The binder covered a largely helical surface of electron transfer flavoprotein regulatory factor 1 from Sipha flava, where a strip of aliphatic and aromatic side chains ran among charged residues, most of them basic. The target had the sequence: MGAGRRDVIALYKTLLHMGRDYPQGYDFFRSRLKKAFQRNSDISDPEQIQSLVKRGEFVVKEIEALYMLKKYRTLKNRYSTEENPSKS

The starting design was a minibinder of 89 residues with three helices: QNFEDIFADLMEYVMNSMLKELKELVELSGENGKGIKEDIEFLKNFKEREKKTYEEFYKDDILKELAKKYEKFLEKIREMIEILEKKHQ

The predicted pose of the binder on its target:
């Protein structure tokens, strides 16, 4: 089936997008990610593809959790300052 | 670089980043009585989300090594919740 390859490509694109704020720099992150996907671009074994996609999905979910934390803290700080408007 | 290397690097980065964010949230929580109950609720929901993610992937023998770091992470979140609950009473 070709569906496993599409899942790998989608994972790669998702990780590229999420790595934009990588602390060692986007170029460093992108280079490492590209090499990893190139070295494994010929994987056709369905079990290996499934394992790769599962590992990637785990990473994606944890990056989403990090951004949820950052968003909560950013909004809390912004609204906390704004919620002291008893002046008026 | 293979996928295990990049995924391990990313997971370490993400876990360390989340710990930094959580520590700062707990440190600032309840200052001047602001929002400690909301922070406790957020941490409980966040911990539950992480627990479900962990459980979903821990059952896979290949993923066990990645998930072991998350057992310690979940315990740290629990400890942070306890700290805030004692502050809030």
């Amino acid at each position: 089936m070709g569906a496993g390859r599409r899942d790998v490509i989608a994972l790669y694109k998702t990780l590229l997008h999420m790595g934009r704020d990588y602390p060692q720099g986007y170029d460093f992150f992108r280079s490492r990610l590209k090499k990893a996907f190139q070295r494994n671009s010929d994987i056709s074994d369905p079990e290996q593809i499934q394992s790769l996609v599962k590992r990637g999905e785990f990473v994606v979910k944890e990056i989403e959790a990090l951004y949820m934390l950052k968003k909560y803290r950013t909004l809390k700080n912004r609204y906390s300052t704004e919620e002291n408007p008893s002046k008026s | 670089q293979n996928f295990e290397d990049i995924f391990a690097d990313l997971m370490e980065y993400v876990m360390n980043s989340m710990l930094k964010e959580l520590k700062e949230l707990v440190e600032l929580s309840g200052e001047n009585g602001k929002g400690i109950k909301e922070d406790i609720e957020f941490l409980k929901n966040f911990k539950e989300r992480e627990k479900k993610t962990y459980e979903e992937f821990y059952k896979d023998d290949i993923l066990k090594e990645l998930a072991k770091k998350y057992e310690k992470f979940l315990e740290k979140i629990r400890e942070m919740i306890e700290i805030l609950e004692k502050k809030h009473q």

All structures and outcomes described here were computed, so each change in binding was a prediction rather than a measurement. In the starting model, the binder's N-terminal loop lay against target Phe37, Leu52 and Val59, while its first two helices followed the target from Phe58 and Glu62 to Tyr72, Arg73 and Lys76. Each design was made by replacing binder residues in the best sequence so far, called the reference, and was compared with it.

The first design carried L28I in helix 1, where the leucine only grazed target Arg73. Predicted binding was unchanged, and the starting design remained the reference. The isoleucine rested against target Lys76, and binder Leu25 also moved its packing from target Arg73 to Lys76. One contact with a long basic side chain had probably been traded for another of similar value.

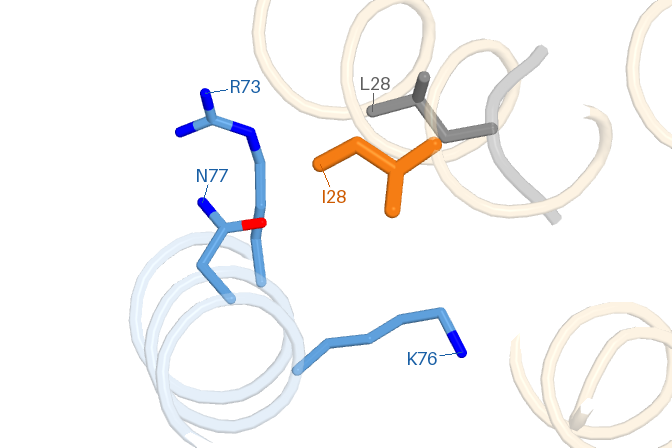
L28I, with the old side chain in gray, the new one in orange, and target Arg73, Lys76 and Asn77 in blue. Here and below, any dashes link polar atoms that lie close in one sampled model; some don't hold up in repeat predictions, and the text doesn't count them.

In the N-terminal loop, F3L replaced a ring that lay against target Ala36, Phe37, Asn40 and Leu52. This design ranked level with the reference and was not kept. Leucine preserved all of these contacts except that with Leu52, which suggested that a smaller hydrophobic residue was sufficient here.

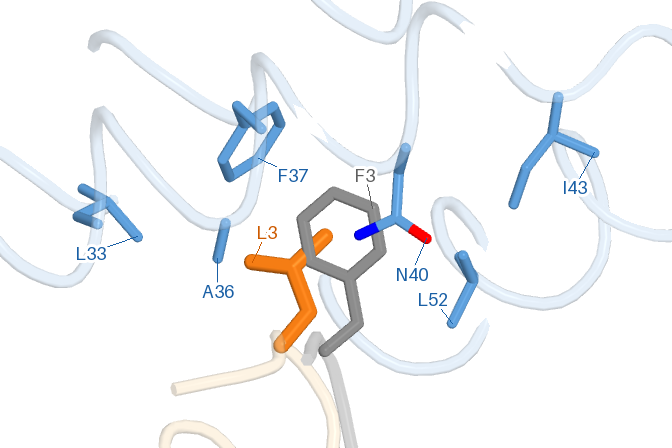
F3L among target residues including Ala36, Phe37, Asn40 and Leu52.

Further along the loop, F7I replaced a phenylalanine in contact with target Leu52, Arg55, Gly56 and Val59. The design was predicted to bind far worse. Isoleucine reached only Val59, the binder shifted, and its distant Asp39 lost hold of target Tyr72 and Lys76. A glycine leaves room on a helix surface, and the flat ring probably filled the space over Gly56 in a way that a short, β-branched side chain could not.

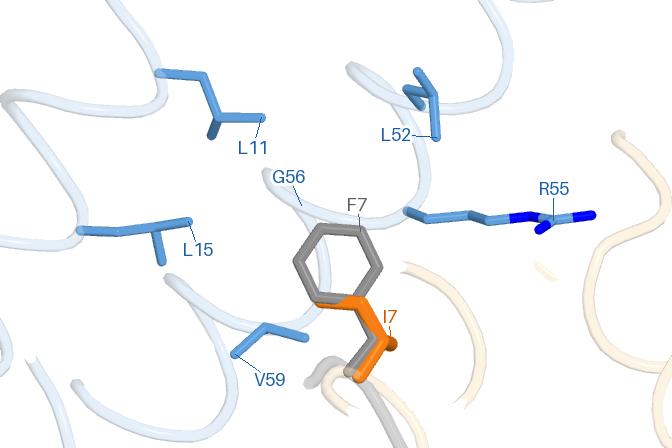
F7I with nearby target residues, including Leu52, Arg55, Gly56 and Val59.

The next design combined F3Y with S17N. Binder Phe3 occupied the patch around target Phe37, and Ser17 in helix 1 touched target Leu66. By the score, the pair was equivalent to the reference. Tyrosine retained only target Asn40, while asparagine stayed against Leu66. Unless the two effects cancelled, the wider packing of Phe3 appeared to contribute little.

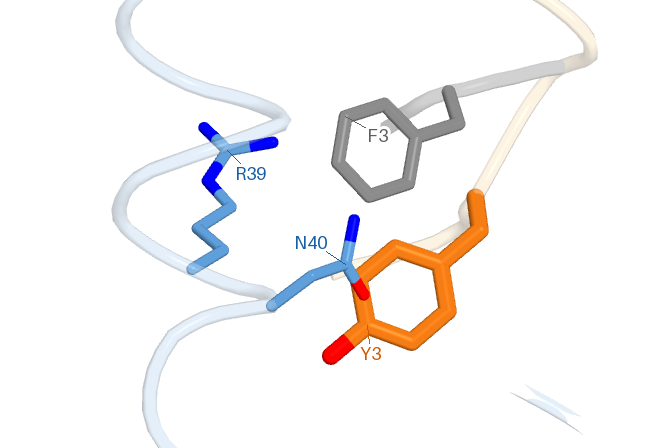
F3Y beside target Arg39 and Asn40, with the old binder overlaid on the new pose.

D39Q altered a helix 2 aspartate that formed a hydrogen bond with target Tyr72 and lay against target Lys76 in a salt bridge. Predicted binding was reduced. Glutamine found no lasting partner, the binder moved, and its Phe42 came away from target Leu69 and Tyr72. A neutral amide cannot form a salt bridge, and the short carboxylate had probably helped to fix this end of the interface.

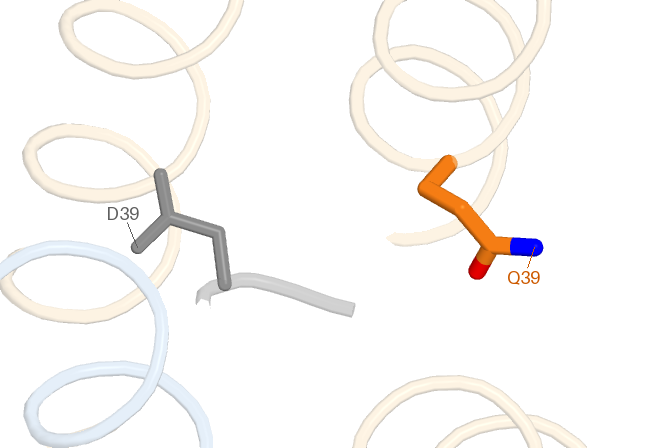
D39Q, with the old binder overlaid on the new pose and no target residue near enough to be drawn.

K34I changed a loop lysine that made only glancing contact with target Asn84. The design ranked about the same, leaving the reference in place. Isoleucine had no consistent contact with the target, so the position seemed too peripheral for either charge or hydrophobicity to matter much.

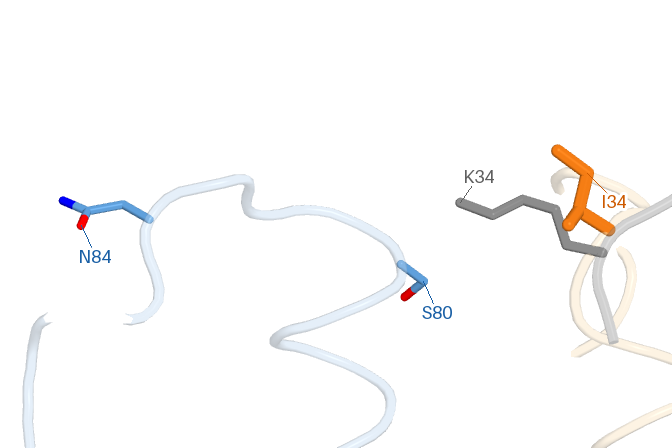
K34I with target Ser80 and Asn84.

In helix 1, L10K introduced a charge where leucine had packed against target Tyr22, Phe29 and Val59. Predicted binding was essentially unchanged, and the replacement was not adopted. The lysine gave up those contacts and sat near the like charge of target Arg20, while binder Phe3 found target Val8, Ile9 and Tyr12. That rearrangement may have compensated, but the contacts did not clearly explain the tolerance.

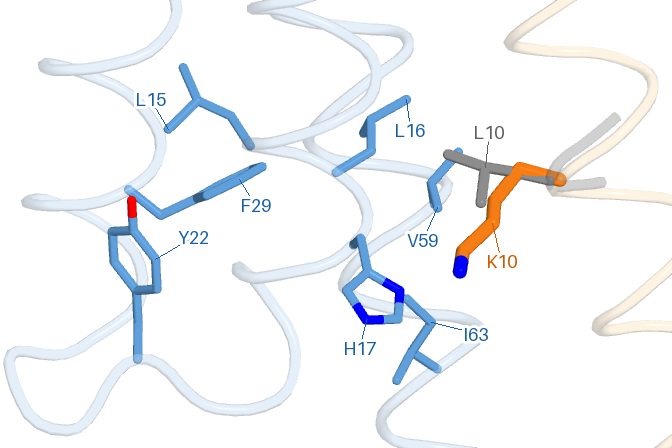
L10K among target residues including Tyr22, Phe29, Val59 and Ile63.

L66F enlarged a residue in binder helix 3 that touched target Phe58. The result was neither superior nor inferior by the score. The new ring met the same target residue, and an aromatic pairing apparently offered nothing beyond the packing that leucine already supplied.

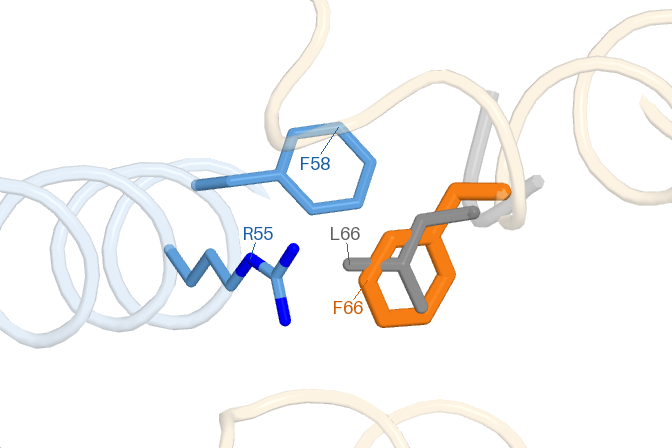
L66F beside target Arg55 and Phe58.

E50R and L63V were introduced together. Glu50 in binder helix 2 lay close to the like charge of target Glu62, and Leu63, in a binder loop, rested on target Arg55. This design was predicted to bind better and became the reference. Arg50 formed a salt bridge with Glu62 and packed against both it and target Ala65, whereas Val63 scarcely reached Arg55. Turning a repulsion into an attraction was the likeliest explanation, although this comparison could not separate the two replacements.

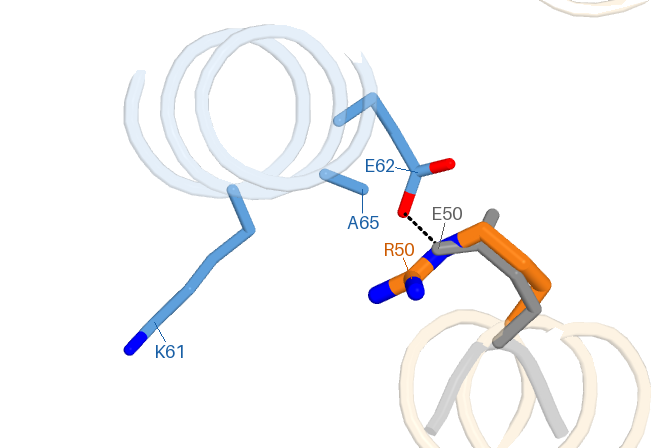
E50R with target Lys61, Glu62 and Ala65.

On this background, F7L was paired with S17Q. Binder Phe7 still contacted target Leu52, Arg55, Gly56 and Val59, and binder Ser17 touched target Leu66. The design ranked far worse. Leu7 lost Leu52 and Gln17 kept Leu66, but the binder shifted and its hydrogen bonds to target Tyr72 and Lys76 were broken. The movement recalled that seen with F7I, though either replacement could have contributed.

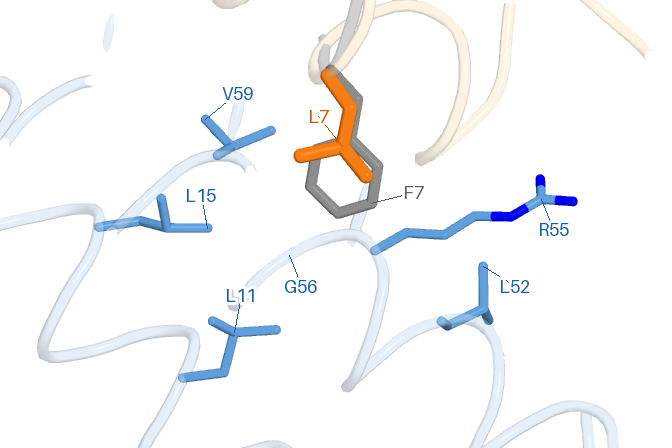
F7L among target residues including Leu52, Arg55, Gly56 and Val59.

F7L was then made alone, removing the same ring from its site over target Gly56. Predicted binding was reduced. Leucine again held target Arg55, Gly56 and Val59 without Leu52, and in the shifted complex binder Met11 lost target Phe58 and Glu62. Hydrophobicity alone therefore seemed insufficient at position 7. The larger penalty in the preceding design suggested that S17Q had added to the damage, at least alongside leucine.

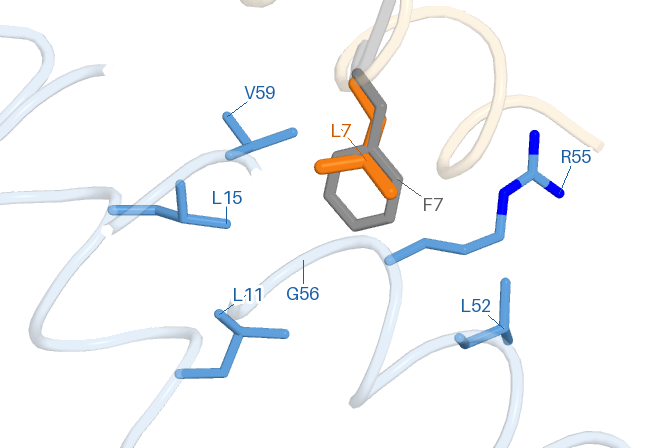
F7L with target Leu11, Leu15, Leu52, Arg55, Gly56 and Val59.

Y13D replaced a helix 1 tyrosine that, in the current reference, lay against target Pro23. The design was superior by the score and was carried forward as the reference. Aspartate touched target Phe28, and the N-terminal loop settled differently: binder Phe3 left target Ala36 and Phe37 for Gln48, while binder Ile6 gained target Asn40 and Leu52. Since Asp13 formed no salt bridge, the benefit may have come from removing a bulky ring and allowing this region to repack.

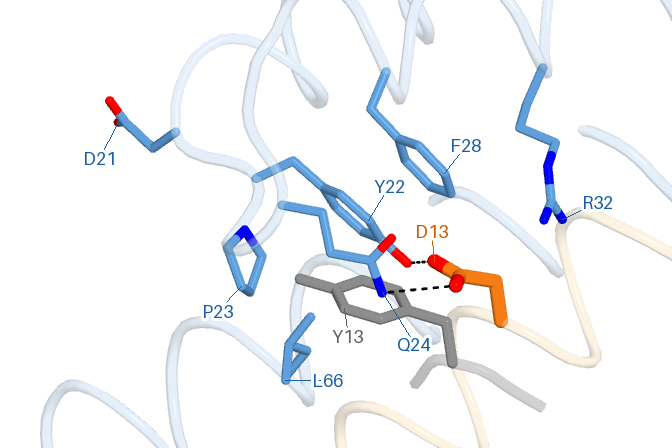
Y13D among target residues including Tyr22, Pro23, Phe28 and Arg32.

In helix 3, Y70R replaced a tyrosine that packed against target Phe58 and Glu62 and formed a hydrogen bond with the latter. This design ranked worse. Arginine made a salt bridge with Glu62 and touched target Lys61 and Ala65, but it lost Phe58, as did binder Thr53. The added charge pair probably could not repay the lost aromatic packing, particularly as binder Arg50 already engaged the same glutamate.

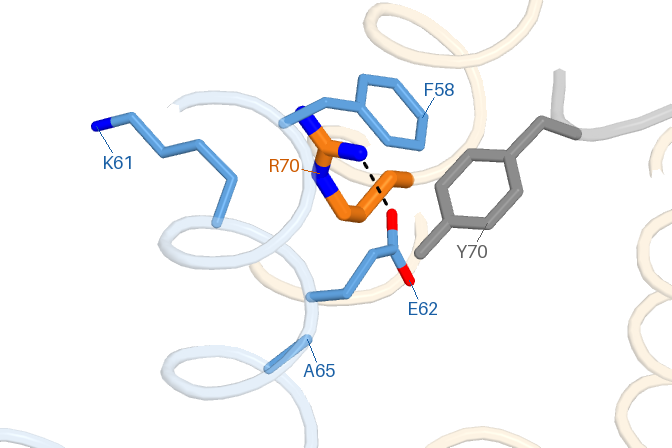
Y70R with target Phe58, Lys61, Glu62 and Ala65, the old binder being overlaid on the new pose.

D13S exchanged the aspartate resting on target Phe28 for a smaller, neutral residue. Predicted binding was unchanged, so Asp13 stayed in the reference. Serine formed a hydrogen bond with target Tyr22 instead. The equivalence of two small polar residues supported the inference that the earlier gain owed more to losing tyrosine than to acquiring a negative charge.

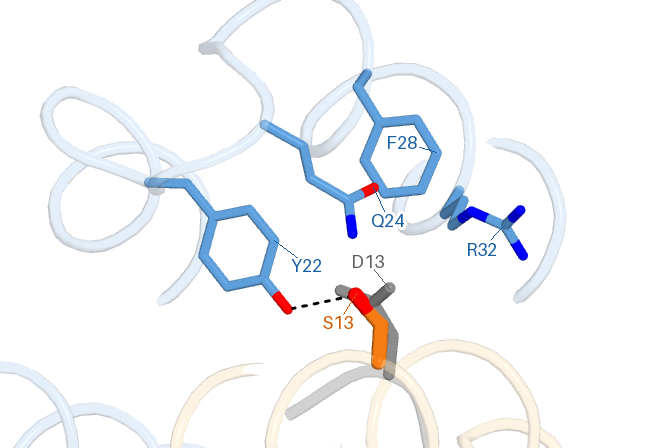
D13S with target Tyr22, Gln24, Phe28 and Arg32.

R50G removed the side chain that paired with target Glu62 and lay against target Ala65. The design was predicted to bind worse. Glycine made no stable contact with the target, and its flexibility may also have weakened helix 2. Because binder Val63 was retained, this result supported a contribution from Arg50 itself, without showing how much was due to the salt bridge.

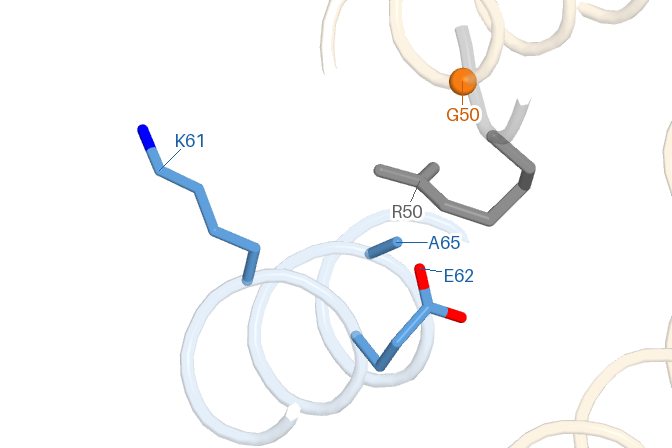
R50G beside target Lys61, Glu62 and Ala65.

Another design combined F7L with E71D. In the repacked reference, binder Phe7 contacted target Leu15, Phe37, Arg55, Gly56 and Val59, whereas Glu71 in helix 3 had no regular partner on the target. The combination was inferior by the score. Leucine kept only Arg55 and Gly56, and Asp71 likewise stayed out of the interface. Given the result for F7L alone, loss of the ring was the probable cause.

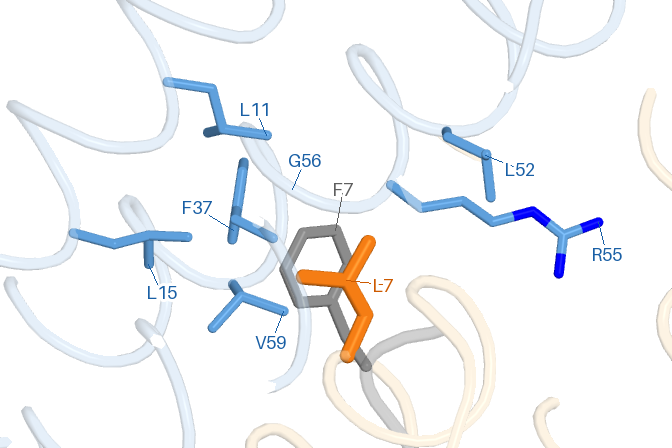
F7L among target residues including Leu15, Phe37, Arg55, Gly56 and Val59.

E24Q neutralized a helix 1 glutamate that formed a salt bridge with target Arg73. The design ranked alongside the reference and did not displace it. Glutamine lay against the same arginine and made a hydrogen bond to it. Unlike the glutamine at binder position 39, it kept its partner, which may explain why the charge was dispensable here.

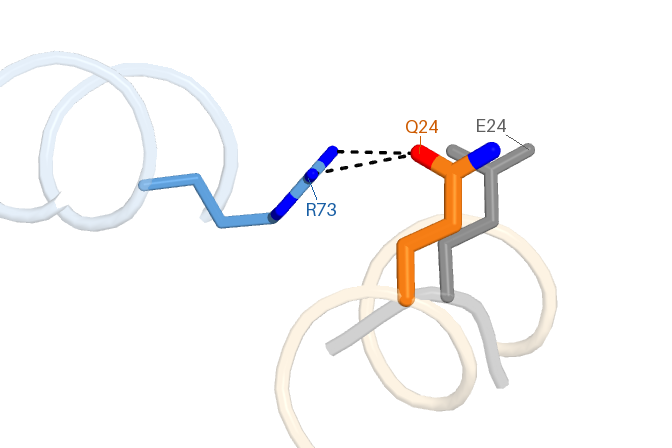
E24Q beside target Arg73.

L22W placed a much larger side chain where a helix 1 leucine touched target Leu69. Predicted binding was reduced. Tryptophan met Leu69 but gained no other partner, and the backbone hydrogen bond between binder Gly35 and target Lys76 disappeared. The indole may have disturbed the fit of the neighbouring helices, although the contacts offered only a partial explanation.

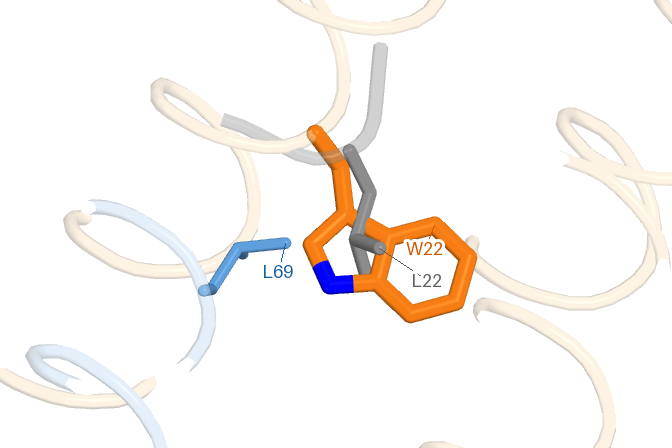
L22W beside target Leu69.

The best design overall carried Y13D, E50R and L63V. It was predicted to bind far better than the starting design, and its interface was modelled with confidence. Its sequence was: QNFEDIFADLMEDVMNSMLKELKELVELSGENGKGIKEDIEFLKNFKERRKKTYEEFYKDDIVKELAKKYEKFLEKIREMIEILEKKHQ

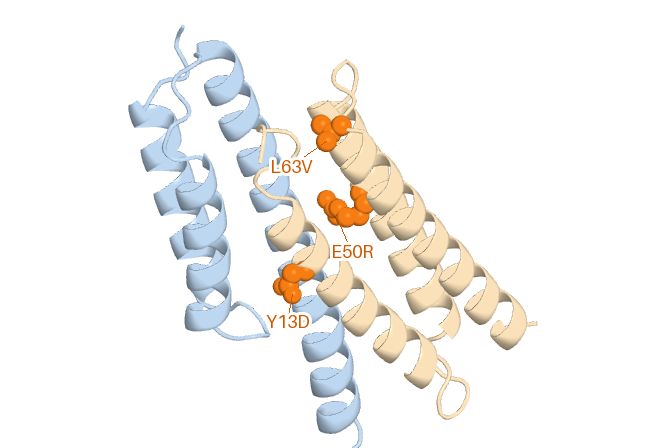
The whole final complex, with the target in pale blue, the binder in pale orange, and the side chains changed by Y13D, E50R and L63V as orange spheres.

Taken together, the predictions favored a binder held at several points along the hydrophobic strip. At one end they favored phenylalanine at binder position 7, over target Gly56 and Val59. In the middle they favored arginine at position 50, opposite target Glu62, and tyrosine at position 70, spanning target Phe58 and Glu62. At the other end they favored aspartate at position 39, engaging target Tyr72 and Lys76. A small polar residue was preferred to tyrosine at position 13. Binder Met11, Val14, Met18, Phe42 and Phe46 supplied hydrophobic packing between these sites, and Glu21 paired with target Lys70 and Arg73, although none of them was varied.

Binder positions 3, 10, 24, 28, 34 and 66 tolerated the replacements tried without benefiting from them. The predictions disfavored isoleucine or leucine at position 7, glutamine at 39, glycine and probably an acidic residue at 50, the bulk of tryptophan at 22, and a salt bridge at 70 gained at the expense of aromatic packing.